Side-chain replacements in a minibinder against a Cupriavidus NUDIX domain-containing protein

The target, a NUDIX domain-containing protein from Cupriavidus (possibly a single domain of it): MKTKVRATVVCTRGGRILLVTKDDSRWALPGGRPGKAEVLASAAARVLYEETTLIAKGREFLFQVIVATTVHHVFVANISKTDAAMPGKEIQRCQWFAPSELDEIVVSPTTRHIIEGFCIVRNR

The starting minibinder, 75 residues long: MLKKLIEKFDNATSAEEMSELLVEINDEAKKELKDPKFNLYGNPFDRFPGKKDGEIIFMFEEDMKKAVEKLKEYI

Co-folded model of the target and the binder:
Amino acid sequence: MKTKVRATVVCTRGGRILLVTKDDSRWALPGGRPGKAEVLASAAARVLYEETTLIAKGREFLFQVIVATTVHHVFVANISKTDAAMPGKEIQRCQWFAPSELDEIVVSPTTRHIIEGFCIVRNR
Amino acid sequence: MLKKLIEKFDNATSAEEMSELLVEINDEAKKELKDPKFNLYGNPFDRFPGKKDGEIIFMFEEDMKKAVEKLKEYI
């Protein structure tokens, strides 16, 4: 069985992290499957644009996160300070959350753990 | 095939490249060892497989390198 792969994107601005929701029931980081022969960094930028209309000026690979048989390649994307995130492909809402606010919303377990790893990397 | 993938990993110039190759290496190792439960994504110094029970496993660049080194010793 071939491992499932996703490119998953962390955007930060003013100490907040961008999350998306498809149905207002659960929030997650922007993310999606790479296309055939698509480089992971390109997939990260494409998925971010498709889901939020944000244009990544650059992106940096952080780490892998493995959940069951799915591997997330996690990137940090650099975006304009003033660009607005707008819901795109299959996305109901985009919103910026402080890490302290994550306990007040329903967040996918995978997204919660990725954010925890991101915060660890930033504090080293 | 596995050895060629490992060689590519050892010559990789970025953690992103290592990350892509590690997925391929793990899938290929399952084939060559004829063990679909084989898993590089654990604690590479203590045991195969890694932690279980719905665990989320993080693999930083250092962890990916250690996993490949352990695989070399295993094969």
């Amino acid at each position: 069985m071939k491992t499932k792969v996703r490119a998953t994107v962390v955007c930060t601005r003013g100490g907040r992290i961008l999350l998306v929701t498809k149905d207002d029931s659960r929030w997650a980081l922007p993310g999606g499957r790479p296309g055939k022969a698509e480089v992971l960094a390109s997939a990260a930028a494409r998925v971010l644009y498709e889901e939020t209309t944000l244009i990544a000026k650059g992106r940096e690979f952080l780490f892998q996160v493995i959940v069951a048989t799915t591997v997330h390649h996690v990137f940090v994307a650099n975006i304009s300070k003033t660009d607005a995130a707008m819901p795109g492909k299959e996305i109901q809402r985009c919103q910026w959350f402080a890490p302290s606010e994550l306990d007040e919303i329903v967040v996918s377990p995978t997204t919660r753990h990725i954010i925890e790893g991101f915060c660890i990397v930033r504090n080293r | 095939m596995l050895k060629k993938l490992i060689e590519k990993f050892d010559n990789a110039t970025s953690a992103e490249e290592m990350s892509e190759l590690l997925v391929e290496i793990n899938d290929e190792a399952k084939k060559e060892l004829k063990d679909p439960k084989f898993n590089l994504y654990g604690n590479p110094f203590d045991r195969f497989p890694g932690k279980k029970d719905g665990e989320i496993i993080f693999m930083f660049e250092e962890d990916m390198k250690k996993a490949v080194e352990k695989l070399k010793e295993y094969i």

The site centers on the target strand running from F61 to V67. The binder's short strand, I57 to M59, pairs with it through backbone hydrogen bonds. The binder's second helix lies across target T3, L40, F61, Q64 and V71, while binder residues 56, 58 and 60 reach toward the target helix bearing H113, G117 and V121.

All structures and binding effects described here are model predictions, not experimental observations. Each design is compared with the parent sequence, meaning the best design so far, and every replacement is made in the binder.

What does I56V do in the loop just before the binder's strand?

Prediction: This replacement is predicted to boost binding, and V56 enters the parent sequence. Valine rests against target V67 and H113 as isoleucine does, and binder M64 gains contact with target F61. The shorter branched side chain may fit more comfortably, though its unchanged partners offer no clear explanation.

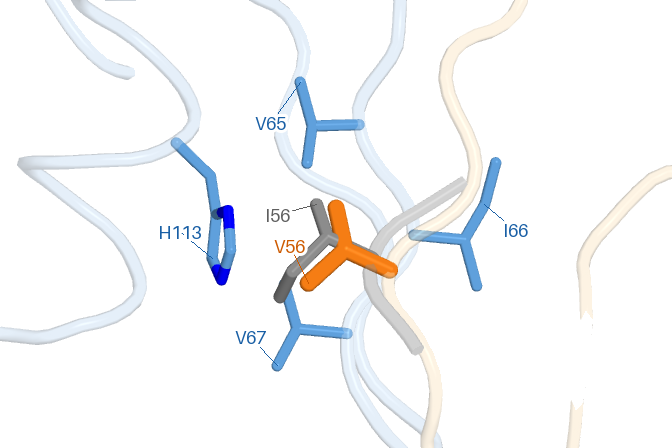
I56V beside target V65, I66, V67 and H113, with the old side chain in gray, the new one in orange and target residues in blue. Throughout, dashed lines are the polar contacts of just the one model drawn; a bond that most other predictions lack is treated as absent in the text.

How does the loop replacement K52V fare?

Prediction: Binding is expected to stay about the same, so the parent sequence keeps K52. Neither the charged lysine nor the nonpolar valine makes lasting contact with the target, which probably explains the indifference.

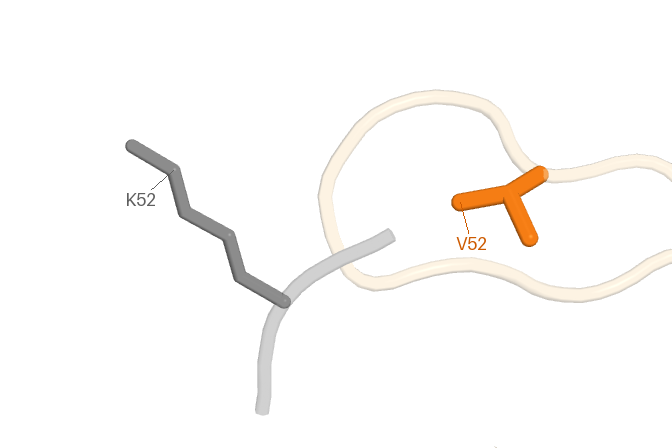
K52V, with the old binder overlaid on the new pose and no target residue near enough to draw.

What follows from combining L22G in the second helix with I57L in the strand?

Prediction: The pair is predicted to diminish binding and is dropped. Binder L22 only grazes target Q64, and glycine loses even that. L57 preserves isoleucine's backbone hydrogen bond and packing with target I66. Along the helix, binder N26 gains a hydrogen bond to target T3, but binder E16 and S19 lose theirs to target A41 and Q64, and binder V23 leaves target V71. Flexible glycine may unsettle the helix, although neither replacement is tested alone.

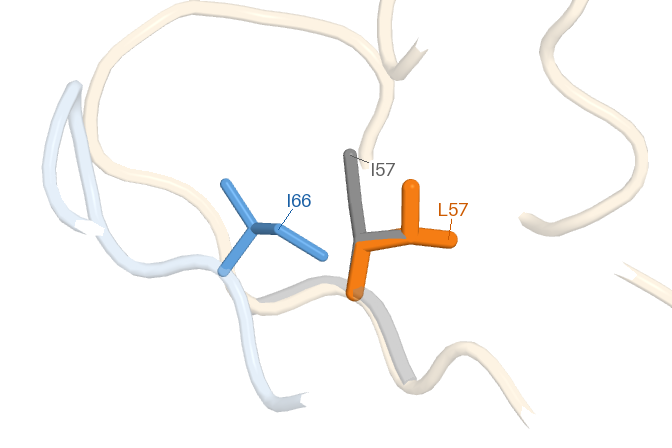
I57L next to target I66.

What happens with V56M and F60I, at either end of the binder's strand?

Prediction: Diminished binding is predicted, and neither is kept. Methionine retains valine's contacts with target V67 and H113 and also reaches V65 and T110. Binder F60 lies against target F63 and V121, whereas isoleucine merely brushes L62 and F63. Lost aromatic packing may outweigh the added contacts, or methionine may itself fit poorly.

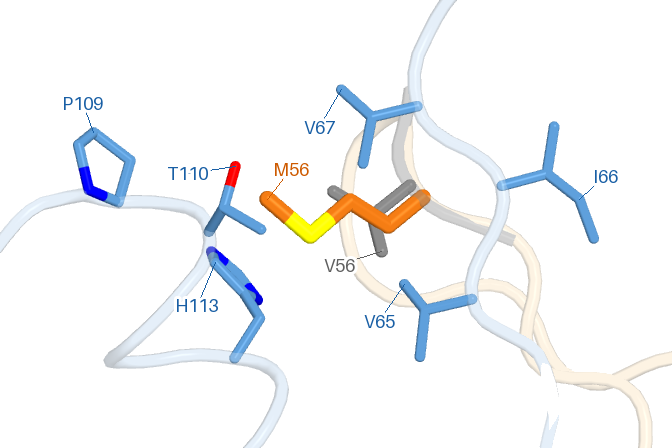
V56M among target V65, I66, V67, P109, T110 and H113.

How does the design respond when two aromatic residues turn polar through F58Q and F60R?

Prediction: Computed binding changes little, and the parent sequence stands. In the strand, Q58 still meets target F63 and V65 but gives up H113 and G117. R60 holds target F63, loses V121 and sits near the like charge of target R124. Binder D27 also loses its hydrogen bond to the backbone of target T3. These losses leave the neutral outcome unexplained.

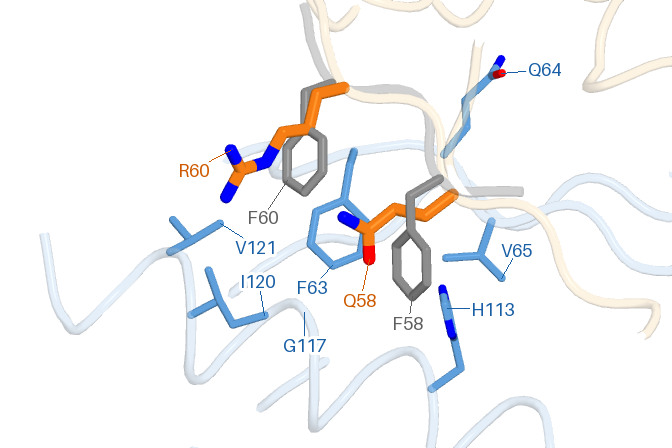
F58Q and F60R with target F63, V65, H113, G117, V121 and their neighbors.

What is the effect of I57V in the strand?

Prediction: It is predicted to leave binding essentially unchanged, so I57 stays. Both residues pack against target I66 and hydrogen-bond to it backbone to backbone. Valine, like isoleucine, suits a strand, and the missing carbon appears dispensable.

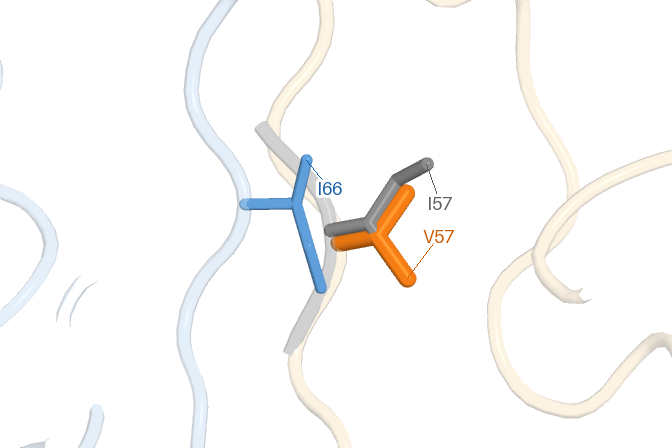
I57V beside target I66.

What comes of pairing D27Q in the second helix with M59N in the strand?

Prediction: Together they are predicted to diminish binding sharply, and both are discarded. The binder adopts a different pose. Its D27 hydrogen-bonds to the backbone and side chain of target T3, but Q27 finds no stable partner. N59 loses methionine's backbone pairing with target Q64 and its packing against I66, only skimming I66 and H113. Two separate attachments are disrupted, so either replacement could be responsible.

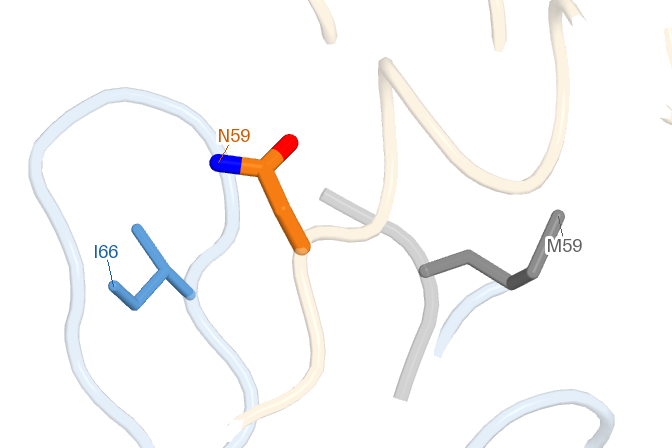
M59N near target I66, with the old binder superimposed on the new pose.

How do E16R in the second helix and F60R in the loop act together?

Prediction: Modelled binding is greatly diminished, and the parent sequence is retained. R16 still touches target F61 and F75 but loses glutamate's contact with target A41, including the hydrogen bond to its backbone. R60 scarcely reaches target F63 and loses V121. Because F60R is tolerated alongside F58Q, suspicion falls on E16R, without proof. Glutamate can accept a hydrogen bond from a backbone NH, which arginine's side chain cannot.

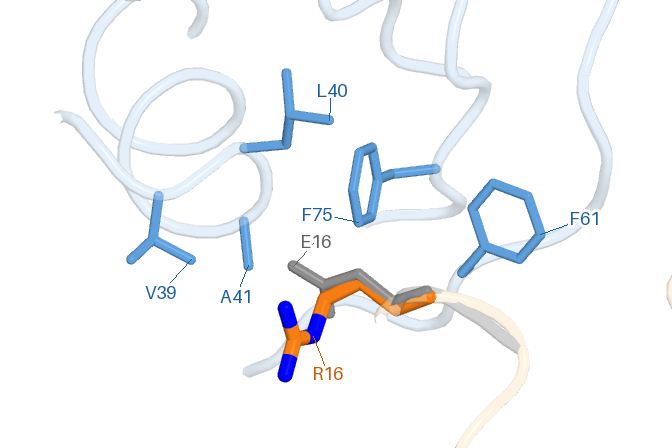
E16R facing target V39, L40, A41, F61 and F75.

What about the two loop replacements Y41F and F60V?

Prediction: This design is predicted to diminish binding and is set aside. Binder F41 lacks tyrosine's hydroxyl but keeps its packing against target I66 and V71. V60 touches target F63 and falls short of V121. That shorter reach is a plausible cause, though the missing hydroxyl may contribute.

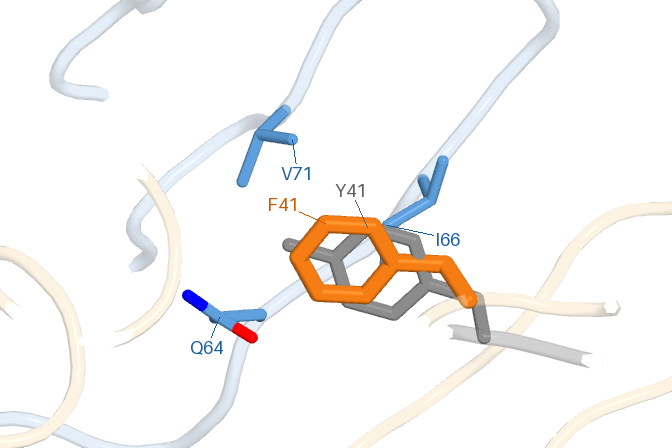
Y41F with target Q64, I66 and V71.

What results from E20A in the second helix together with Y41W in the loop?

Prediction: A boost in binding is predicted, and both replacements join V56 in the parent sequence. Alanine stays against target L40 while giving up glutamate's hydrogen bond to its backbone. Tryptophan keeps tyrosine's contacts with target I66 and V71 and adds packing and a hydrogen bond with target Q64. Its broad ring and NH donor seem suited to this partly nonpolar, partly polar patch, but helix-favoring alanine may also help.

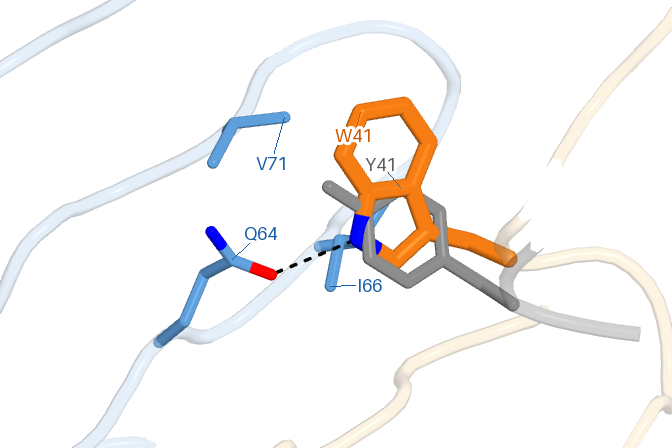
Y41W alongside target Q64, I66 and V71.

Does the loop replacement D53S alter binding?

Prediction: No appreciable change is expected, and D53 remains. Aspartate lightly touches target H113, and serine is similarly loose against H113 and E116, suggesting a peripheral position. Binder E16 gains a hydrogen bond to the backbone of target L40, with no evident benefit.

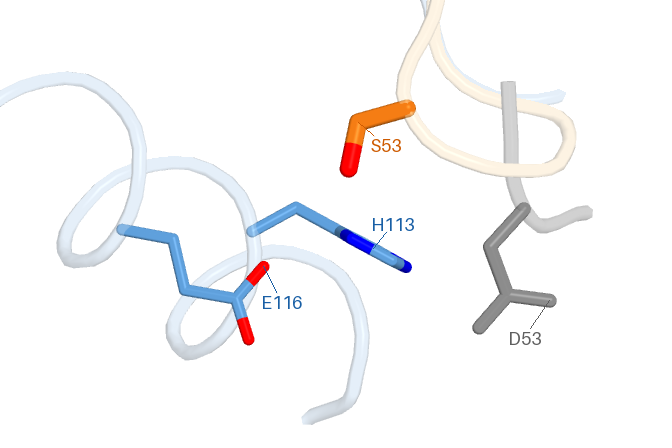
D53S near target H113 and E116, with the old binder overlaid on the new pose.

What do M59G and F60L do where the binder's strand ends?

Prediction: They are predicted to diminish binding, so neither carries forward. Glycine maintains the backbone hydrogen bond with target Q64 but has no side chain to replace methionine's packing there. Leucine keeps target F63 and loses V121. Binder W41 also stops packing against target Q64, while binder S19 and M64 start to. A floppier strand and less nonpolar coverage could both contribute.

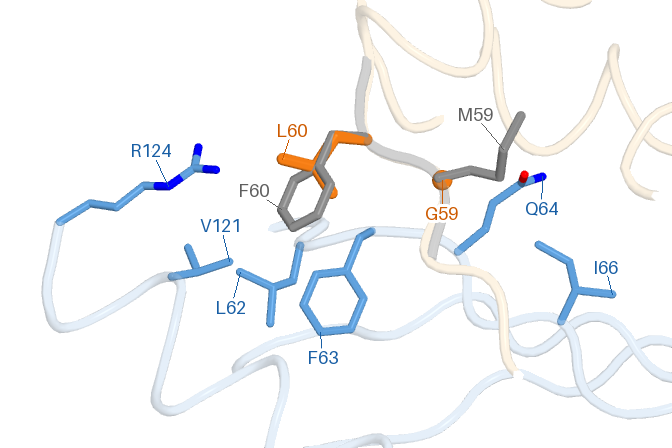
M59G and F60L with target L62, F63, Q64, I66, V121 and R124.

How does a design with K30R in the second helix and K51R in the loop compare?

Prediction: Its computed binding roughly matches that of the parent sequence, which keeps both lysines. R30 grazes target M1 and T3, where lysine has no regular contact. R51 loses the salt bridge that K51 forms with target E116. Elsewhere, binder E16 gains a hydrogen bond to the backbone of target L40, and binder F58 leaves target H113. These shifts may be minor or may cancel.

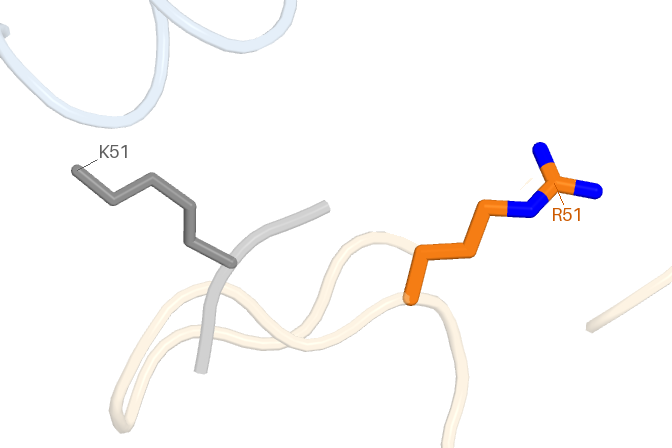
K51R, with the old binder superimposed on the new pose and no target residue within drawing range.

What does F58I do in the middle of the strand?

Prediction: Binding is predicted to hold about level, and F58 is retained. Isoleucine packs against target F63 and V65 without reaching H113 or G117, and binder M59 loses its packing with target Q64. Glutamine at position 58 keeps the same partners, so the ring's reach to the target helix appears optional.

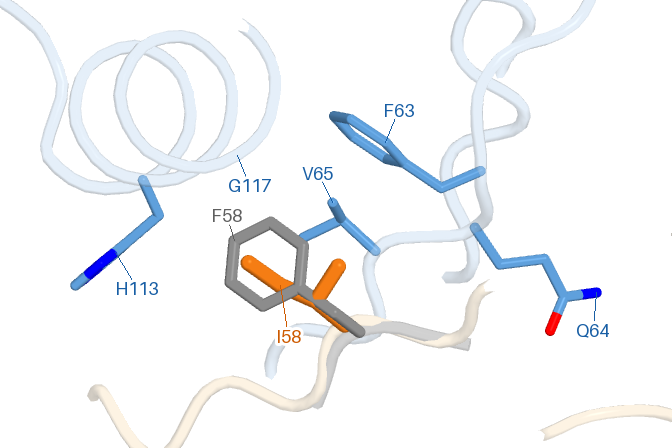
F58I among target F63, Q64, V65, H113 and G117.

What happens when S19L in the second helix accompanies K51N in the loop?

Prediction: The combination is predicted to diminish binding severely and is not adopted. In the parent sequence, S19 nestles against target F61 and hydrogen-bonds to target Q64 and H73, while binder K51 pairs with target E116. The new design cannot be placed reliably, so its contacts are unknown. Leucine may crowd a tight polar spot, a likelier cause given that losing the salt bridge is tolerated in the K30R and K51R design, but S19L is not tested alone.

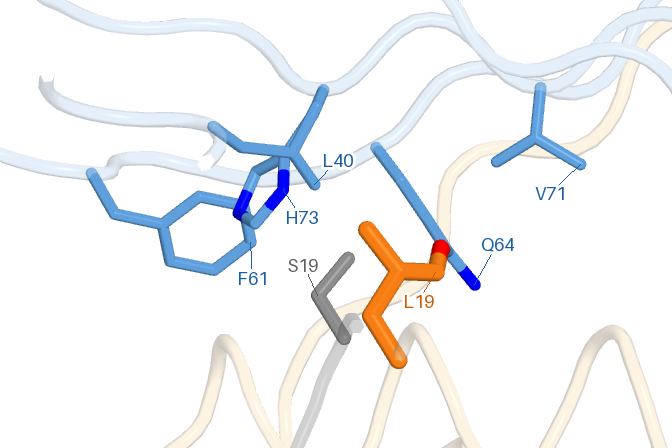
S19L with target L40, F61, Q64, V71 and H73.

How does D27Q fare when its partner in the strand is M59H?

Prediction: Strongly diminished binding is predicted, leaving the parent sequence in place. Q27 hydrogen-bonds to target T3 but loses aspartate's bond to the T3 backbone and its contact with target K2. H59 keeps methionine's interactions with target Q64, adding a hydrogen bond there and packing with target I66. Binder W41 loses its hydrogen bond to Q64, binder A20 leaves target L40, and binder K51 gains contact with target H113. Both designs containing D27Q fare badly, which hints that the short acidic side chain matters, but both also replace M59.

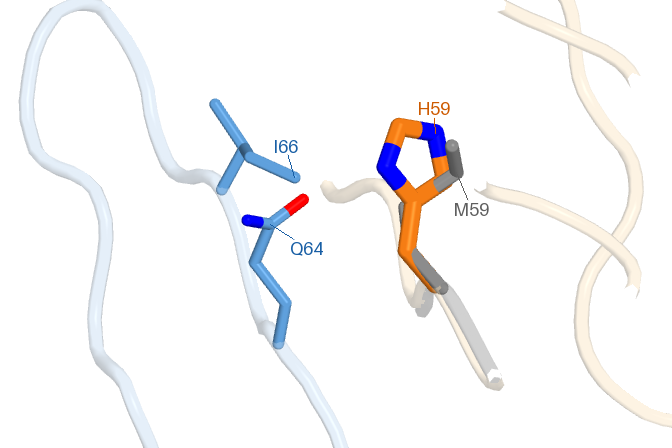
M59H next to target Q64 and I66.

What is the effect of shortening a loop side chain with E55D?

Prediction: Modelled binding is much the same, so E55 stays. Either acidic residue only skims target I66, V67 and A68, so there is probably little to gain or lose.

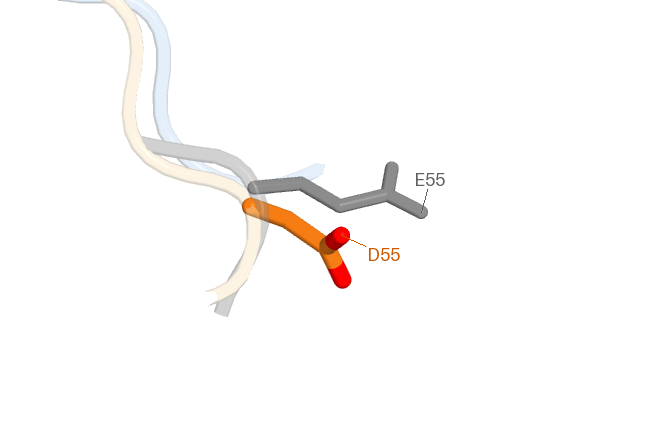
E55D, with no target residue close enough to show.

What does K51R do by itself?

Prediction: The replacement is predicted to be roughly neutral for binding and is not kept. Arginine preserves the positive charge but again lacks lysine's salt bridge with target E116, suggesting that this loop interaction contributes little.

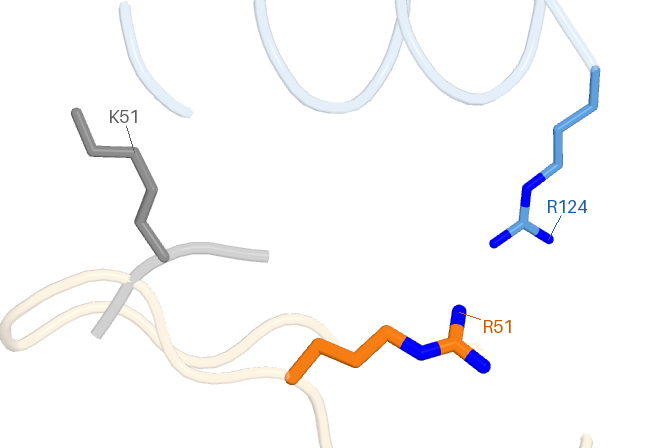
K51R and target R124, with the old binder overlaid on the new pose.

How does K30R behave on its own?

Prediction: Little change in binding is expected, and K30 remains. Lysine has no persistent target contact, and arginine only brushes target T3, apparently too lightly to matter.

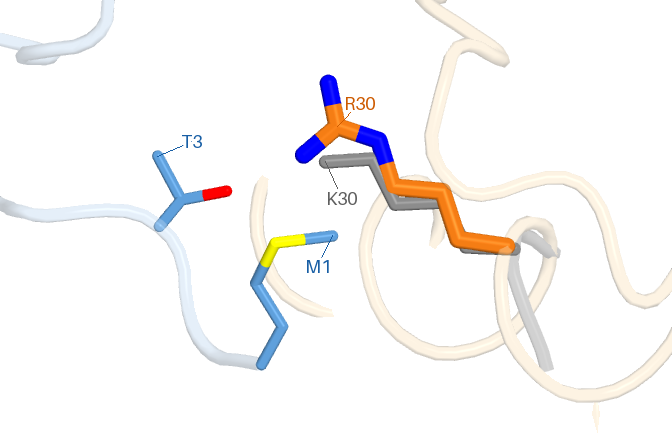
K30R near target M1 and T3.

The best design overall carries I56V, E20A and Y41W. Together they are predicted to boost binding greatly over the starting minibinder, and the interface is modelled with confidence.

Its sequence: MLKKLIEKFDNATSAEEMSALLVEINDEAKKELKDPKFNLWGNPFDRFPGKKDGEVIFMFEEDMKKAVEKLKEYI

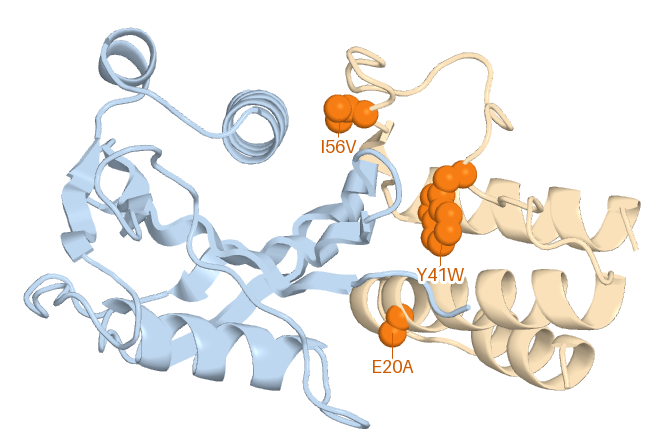
The whole final complex, with the target in pale blue, the binder in pale orange and the side chains from E20A, Y41W and I56V as orange spheres.

The predictions favor a binder whose strand pairs with target I66 and Q64 through the backbones of positions 57 and 59, with mostly nonpolar side chains around it. Valine is preferred to isoleucine at 56, and either serves at 57. Position 58 accepts phenylalanine, isoleucine or, in one paired design, glutamine, all covering target F63 and V65. Methionine at 59 and phenylalanine at 60 are the safest choices, although they are only replaced in pairs and one design tolerates F60R.

On the second helix, the favored set is glutamate at 16 for the backbone of target A41, small polar serine at 19 for target Q64 and H73, and aspartate at 27 for target T3. Alanine at 20 is favored jointly with tryptophan at loop position 41, which spans target Q64, I66 and V71. The replacements tried at binder positions 30, 52, 53 and 55, like K51R, make little predicted difference. On the evidence of paired replacements, the predictions argue against positive charge at 16, bulk at 19, glycine at 22 or 59, smaller aliphatic residues at 60, and glutamine at 27 combined with a polar residue at 59.